# Substitutions in a nanobody against the TRAF6 MATH domain

The target is the MATH domain of TNF receptor-associated factor 6 (TRAF6), a signalling adaptor, from Cercocebus atys.

Target sequence: NGIYIWKIGNFGMHLKCQEEEKPVVIHSPGFYTGKPGYKLCMRLHLQLPTAQRCANYISLFVHTMQGEYDSHLPWPFQGTIRLTILDQSEAPVRQNHEEIMDAKPDLLAFQRPTIPRNPKGFGYVTFMHLEALRQRTFIKDDTLLVRCEV

Starting nanobody (VHH) sequence: EVQLLESGGGEVQPGGSLRLSCAASGFTFSRAAMSWYRQAPGKQREWVSYISSKGITNYAESVKGRFTISRDNAKNTLYLQMSSLRAEDTAVYYCAKDVLDNGLSLDGDQPDVWGQGTLVTVKP

Structure prediction before any mutation:
């Protein structure tokens, strides 16, 4: 069961871009869920005010990637994925923002990719509203922390 | 098979209120994100409101503050409470199911199942 923490630095710049109505789409590095394990990456959007049902939300998706262990793993991808934006407050008052999703094997997002990154992601268009992000200490030292646990 | 059945449309005077209902069957309603769309005569269908399986809501700017989306998972029913109705709200209103369960989305997805629609007419 792998845990990956994605550090997104210069986060104030990304927020400013969104406020200026410029698209913000950020990809994490690829990471493995174990050895052996699946290779995954995350994609984060700061959705514009004009983005209809997801306006002013953080969207967060996971993509399967071609990994070195793929021939020895079950496909489609199965299991539970926990996605978290970490509250960087001092304990014990922390309240992370977290969603848990089960893979759905009949969806293209969970098939073994034939190119380096599966073009279909799976996740949440309304993961977390940007206004909620400005509460508590989700951003610390200009950095947002996004955790993926498989 | 997935079915969505809208009701509650009708005629109303400006400033009036209506409550639309959408009865859902053929899928696990509590795990689906749901939306309302509308189509005015001669116009393209436009998004009105969204609610995730966990109750996260969002609204088109034109209806914000006047419409309230809600769901009753025990009754498999989606609602749209409309108040302060205006002539420009006249449209056929459609209930829609997103592709994903539990409020999840695939990148670029559109609703995959639509209801038959219910007509709302706001008389001038």
């Amino acid at each position: 069961n792998g845990i990956y923490i994605w550090k997104i630095g210069n986060f104030g710049m990304h927020l400013k871009c969104q406020e200026e109505e410029k698209p913000v789409v950020i990809h994490s590095p690829g990471f493995y869920t174990g050895k052996p394990g699946y290779k995954l990456c995350m994609r984060l959007h700061l959705q514009l005010p004009t983005a209809q049902r997801c306006a002013n939300y953080i969207s967060l998706f996971v993509h399967t990637m071609q990994g070195e262990y793929d021939s020895h793993l079950p496909w489609p991808f199965q299991g539970t994925i926990r996605l978290t934006i970490l509250d960087q407050s001092e304990a014990p008052v922390r309240q992370n923002h977290e969603e848990i999703m089960d893979a759905k094997p009949d969806l293209l997002a969970f098939q073994r990719p034939t190119i380096p990154r599966n073009p279909k992601g799976f996740g949440y268009v309304t993961f977390m509203h940007l206004e909620a992000l400005r509460q508590r200490t989700f951003i610390k030292d200009d950095t947002l922390l996004v955790r993926c646990e498989v | 098979e997935v079915q969505l059945l809208e009701s509650g449309g009708g005629e109303v005077q400006p400033g009036g209120s209506l409550r639309l209902s959408c009865a859902a069957s053929g899928f696990t309603f509590s795990r689906a994100a749901m939306s309302w769309y509308r189509q005015a005569p001669g116009k393209q269908r436009e998004w009105v409101s969204y609610i995730s399986s966990k109750g996260i809501t969002n609204y088109a700017e034109s209806v914000k503050g006047r419409f309230t989306i809600s769901r009753d998972n025990a009754k498999n029913t989606l609602y749209l409470q409309m108040s302060s109705l205006r002539a420009e709200d006249t449209a056929v209103y459609y209930c829609a199911k997103d592709v994903l369960d539990n409020g999840l989305s695939l990148d670029g997805d559109q609703p995959d199942v639509w209801g038959q629609g219910t007509l709302v007419t706001v008389k001038p």

The target site spans strand residues, including Arg43, Tyr57, Glu99, Met101 and Phe122 to Tyr124, and loop residues such as Arg53, Lys104 and Thr126. Numbering is sequential along each chain rather than by an antibody scheme. All structures and outcomes here are computed predictions, not laboratory measurements. Each trial modifies the incumbent, the best design so far.

## Trial 1: Ala33Asn + Leu100Phe

The starting nanobody has no reliable placement on the target, so its contacts are unknown. What do an amide in CDR1 and an aromatic ring in CDR3 do?

Result: The variant ranks just as poorly and still lacks a dependable pose. The start remains the incumbent.

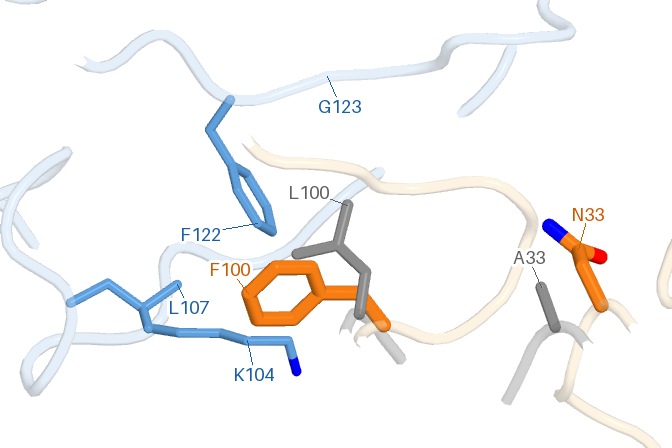
Leu100Phe and Ala33Asn (old side chains gray, new orange) with target Lys104, Leu107, Phe122 and Gly123 (blue). These views use one predicted model apiece and draw its polar contacts as dashes; the discussion ignores those that don't recur across predictions.

## Trial 2: Asp101Trp

Asp101 in CDR3 has no known partner. Does trading its charge for a large ring matter?

Result: The ranking is unchanged and the placement stays uncertain, so the substitution is dropped.

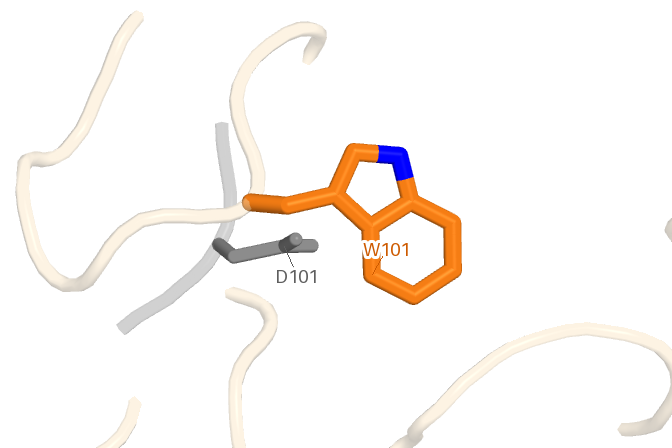
Asp101Trp, with the old binder overlaid on the new pose and no target residue near enough to draw.

## Trial 3: Tyr50Gln + Leu106Tyr

Neither old residue has assignable contacts. What if CDR2 loses a ring and CDR3 gains one?

Result: This design fares as poorly as the start, again without a settled pose, and is set aside.

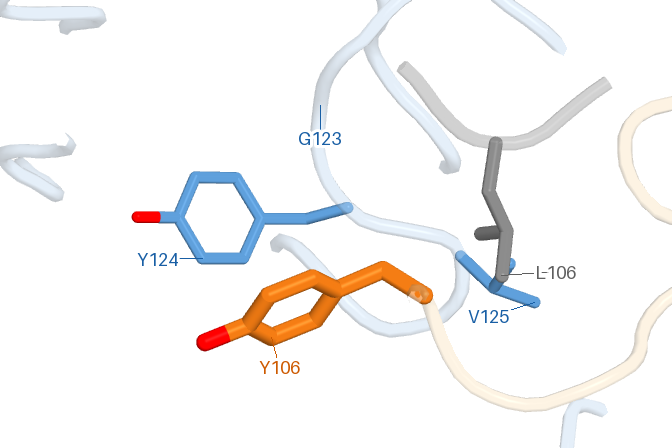
Leu106Tyr with target Gly123, Tyr124 and Val125, the old binder overlaid on the new pose.

## Trial 4: Leu100Phe + Gln110Gly

Both CDR3 residues lack known partners. How does phenylalanine at 100 fare alongside glycine at 110?

Result: The pair ranks better and becomes the incumbent, now with a defined pose. Phe100 rests against target Lys104, Leu107 and Phe122, while Gly110 grazes target Arg53. The ring plausibly covers a nonpolar patch while glycine lets the loop bend. Phe100 did not rescue trial 1, so it cannot take sole credit.

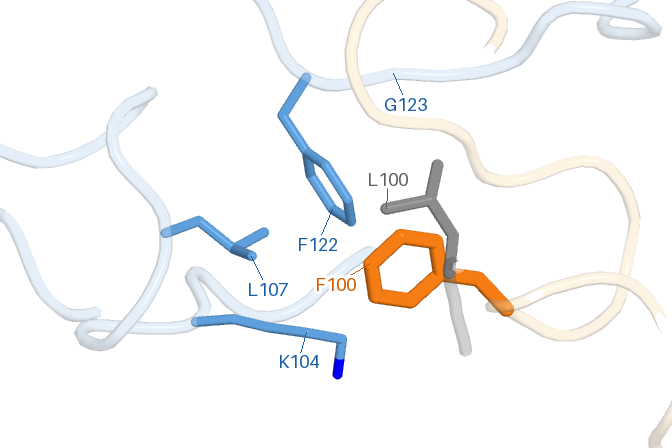
Leu100Phe with target Lys104, Leu107, Phe122 and Gly123.

## Trial 5: Phe100Val + Leu104Ile

In CDR3, Phe100 covers that patch, and Leu104 lies against target Met101, Phe122, Gly123 and Tyr124. What happens with beta-branched side chains at both positions?

Result: Predicted binding is weaker, and the incumbent stays. The pose becomes uncertain, perhaps because valine lacks reach or isoleucine has the wrong shape.

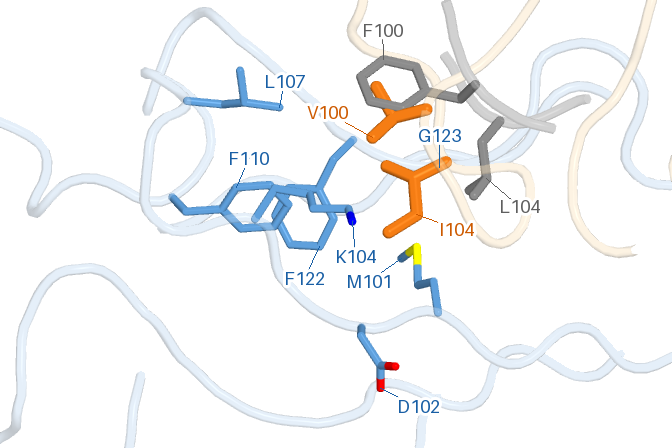
Leu104Ile and Phe100Val with target residues including Met101, Lys104, Leu107 and Phe122.

## Trial 6: Ser52Asn

Ser52 in CDR2 makes no consistent target contact. Does a longer polar side chain change anything?

Result: The substitution is computed to be favorable and is kept. Asn52 only brushes target Thr126, too little to explain the gain.

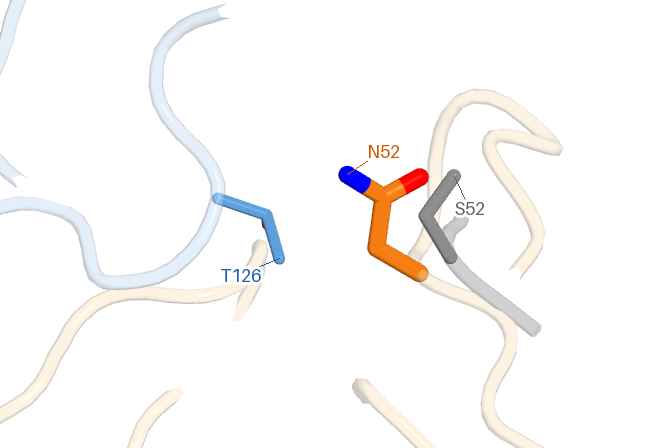
Ser52Asn with target Thr126.

## Trial 7: Asn52Asp + Gly110Glu

Asn52 lightly touches target Thr126, as Gly110 does target Arg53. What follows when both become acidic?

Result: The design ranks worse and is discarded. Asp52 grazes target Tyr57, and Glu110 finds no lasting partner. Binder Asn58 loses its hydrogen bond to the target Arg53 backbone, and binder Leu106 leaves target Ala109. Losing glycine's flexibility may be responsible, though neither substitution is isolated.

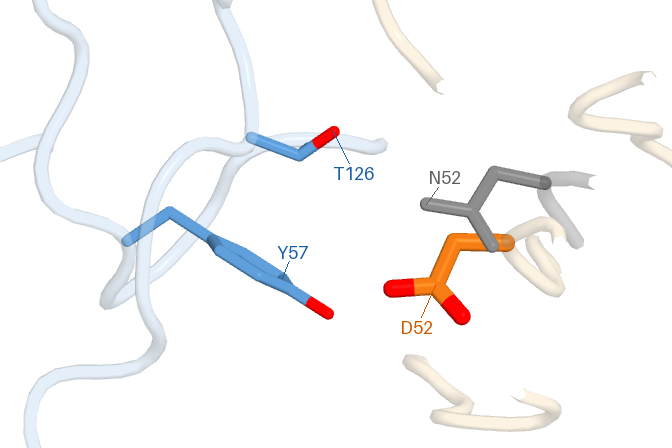
Asn52Asp with target Tyr57 and Thr126.

## Trial 8: Asn52Asp + Asp112Gly

Asn52 skims target Thr126, while Asp112 in CDR3 has no regular contact. How does Asp52 fare with glycine at 112?

Result: This is a better predicted binder, and both substitutions carry forward. Asp52 again grazes target Tyr57, Gly112 has no stable partner, and binder Leu106 again leaves target Ala109. These contacts do not explain the gain, but the outcome casts suspicion on Glu110 in trial 7.

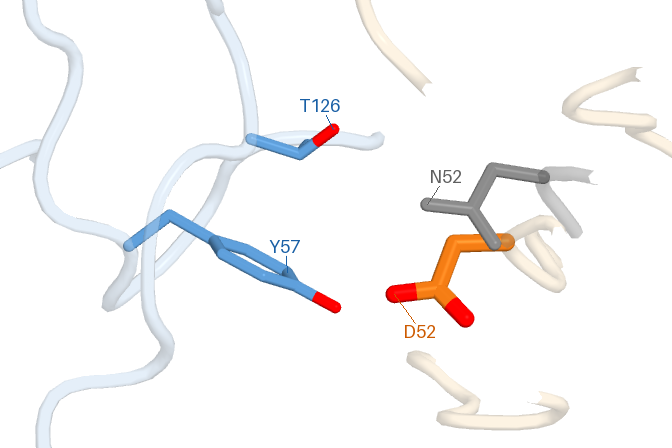
Asn52Asp beside target Tyr57 and Thr126.

## Trial 9: Asp98Glu + Asp107Trp

In CDR3, Asp98 forms a salt bridge with target Arg53. Asp107 forms one with target Arg43, leans on Lys120 and hydrogen-bonds to the Gly121 backbone. What do a longer acid and a bulky ring do here?

Result: Predicted binding is far weaker, so neither is kept. No reliable pose remains. Removing Asp107's charge and side-chain hydrogen bonding is the likelier cause, although Glu98 may contribute.

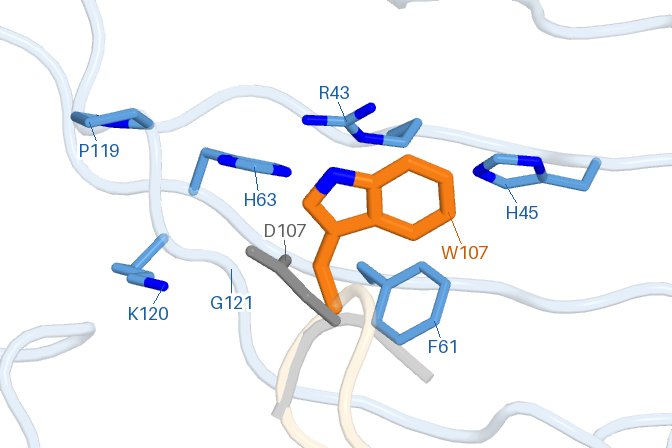
Asp107Trp with target residues including Arg43, Phe61, Lys120 and Gly121.

## Trial 10: Ala33Asn + Asn102Lys

Ala33 in CDR1 has no persistent contact, and Asn102 in CDR3 just reaches target Tyr124. What comes of adding an amide and a positive charge?

Result: Predicted binding is stronger, giving a new incumbent. Asn33 hydrogen-bonds to target Thr126, and Lys102 forms a salt bridge with target Glu99. Together these apparently outweigh losing binder Tyr50's hydrogen bond to Thr126 and binder Asp98's bridge to Arg53.

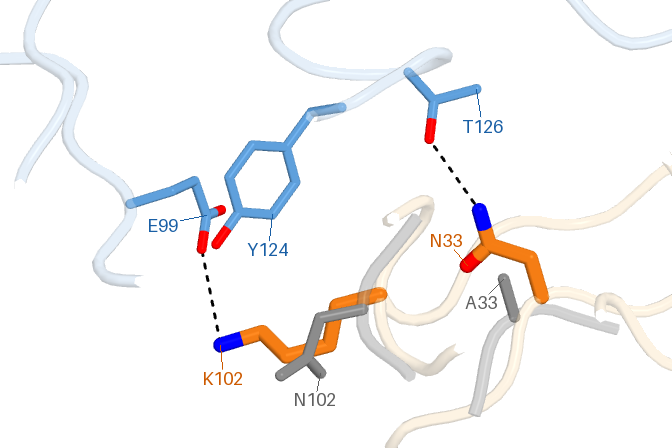
Asn102Lys and Ala33Asn with target Glu99, Tyr124 and Thr126.

## Trial 11: Leu104Met + Ser105Trp

Leu104 sits against target Met101 and Phe122 to Tyr124. Its CDR3 neighbor Ser105 touches target Val125 and pairs backbones with Gly123. How does this stretch respond to longer side chains?

Result: The variant ranks far worse and is rejected. Trp105 keeps serine's contacts and adds target Arg53 and Phe61, while Met104 exchanges target Phe122 and Gly123 for Lys104. CDR2 gains contacts, but binder Phe100 leaves Phe122, and binder Lys54 and Lys102 lose their bridges to target Glu99. The added bulk probably shifts the binder.

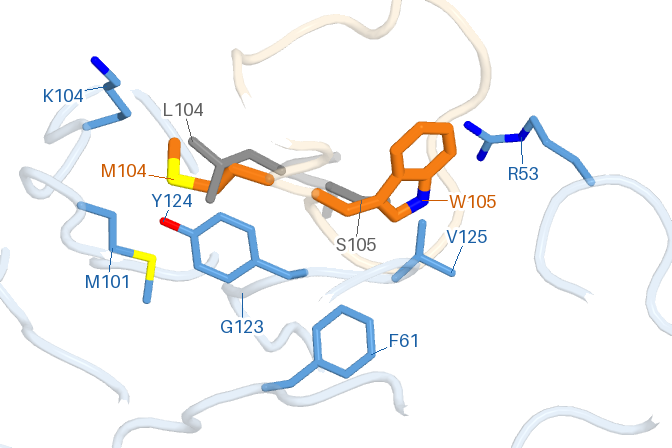
Ser105Trp and Leu104Met with target residues including Arg53, Phe61, Met101 and Tyr124.

## Trial 12: Lys54Gln

Lys54 in CDR2 forms a salt bridge with target Glu99. What if it becomes neutral?

Result: The ranking is about the same, and the incumbent stays. Gln54 has no steady partner, and contacts elsewhere shift both ways. The bridge seems dispensable, possibly because binder Lys102 also pairs with Glu99.

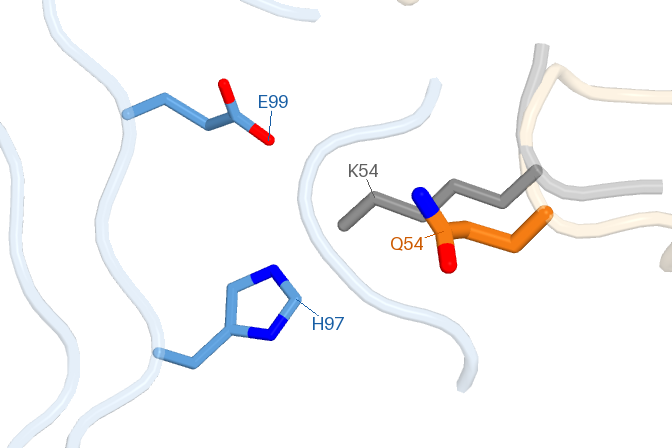
Lys54Gln with target His97 and Glu99.

## Trial 13: Lys102Asn + Gly110Glu

Lys102 pairs with target Glu99, and Gly110 brushes target Arg53. What does a more negative CDR3 do?

Result: It is a far poorer predicted binder and is dropped. Asn102 hydrogen-bonds to Glu99 in place of the salt bridge, and Glu110 again lacks a partner. Despite new CDR2 contacts, binder Asp107 loses target Lys120 and its backbone pairing with Gly121. Both the lost charge pair and a stiffer loop may contribute.

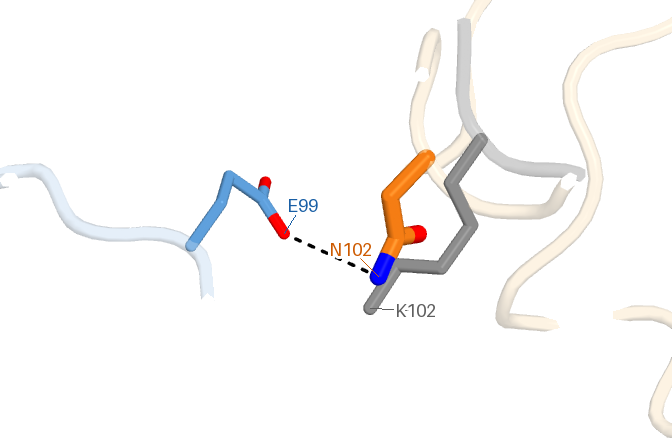
Lys102Asn with target Glu99.

## Trial 14: Asn58Tyr + Gly108Leu

Asn58 in CDR2 hydrogen-bonds to the backbone of target Arg53 and Ala55. In CDR3, Gly108's backbone also bonds to Arg53. What happens with larger, more hydrophobic residues?

Result: The pair is computed to be highly unfavorable and is not kept. The binder can no longer be placed reliably, suggesting that one or both side chains crowd the target's Arg53 loop.

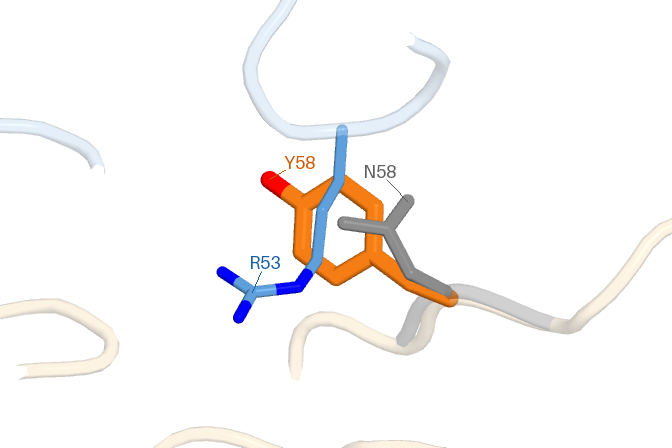
Asn58Tyr with target Arg53, the old binder overlaid on the new pose.

## Trial 15: Ser53Asn

Binder Ser53 in CDR2 has no sustained target contact. Does an amide make a difference?

Result: The design ranks better and becomes the incumbent. Asn53 has no steady partner either, so contacts leave the gain unexplained.

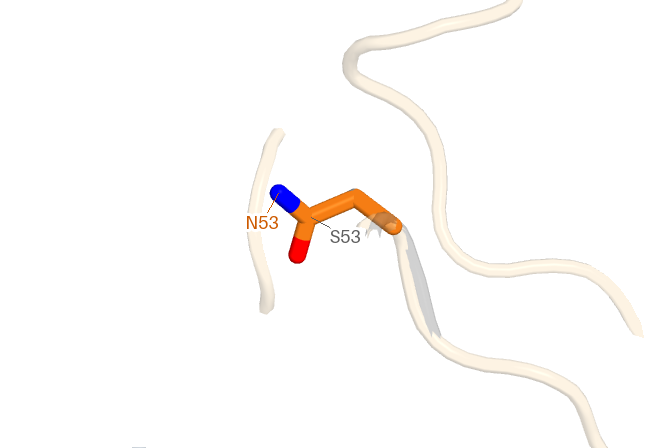
Ser53Asn, with no target residue near enough to draw.

## The final design

The best design comes from trial 15 and carries Ala33Asn + Ser52Asp + Ser53Asn + Leu100Phe + Asn102Lys + Gln110Gly + Asp112Gly. It ranks far better than the start, with a confidently predicted interface.

Final sequence: EVQLLESGGGEVQPGGSLRLSCAASGFTFSRANMSWYRQAPGKQREWVSYIDNKGITNYAESVKGRFTISRDNAKNTLYLQMSSLRAEDTAVYYCAKDVFDKGLSLDGDGPGVWGQGTLVTVKP

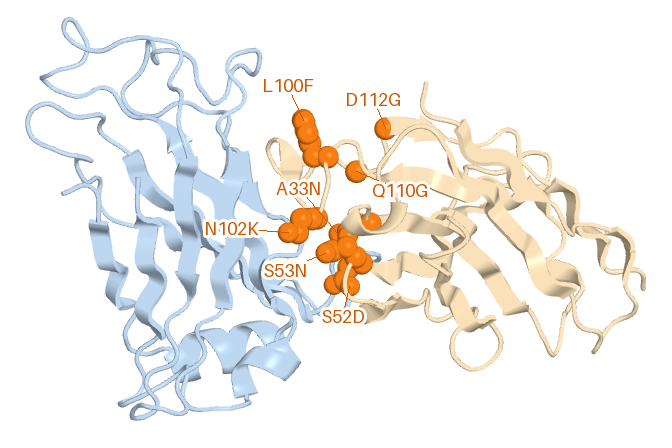
The final complex, with the target pale blue, the binder pale orange and side chains that differ from the start as orange spheres.

## What this target wants from a binder

The predictions favor a CDR3 that runs along target Gly121 to Val125, pairing backbones through binder Gly103, Ser105 and Asp107. Hydrophobic Phe100 and Leu104 cover the patch around target Phe122. Complementary charges flank this stretch: binder Lys102 meets target Glu99, and binder Asp107 meets target Arg43.

Around that core, the models favor compact polar side chains: Asn33 for target Thr126, Asp52 for Tyr57, and Asn58 for the Arg53 and Ala55 backbone. Binder Trp47 and Tyr50 lie against target Arg53, which also bonds to the backbone of binder Gly108 and Asp109.

The predictions argue against added bulk at binder positions 58, 105, 107 and 108, glutamate at 110, losing the charge at 102, and reshaping Phe100 or Leu104. These warnings all come from paired substitutions, so individual blame is uncertain. New contacts appear to be worth little when they displace the core packing and charge pairs.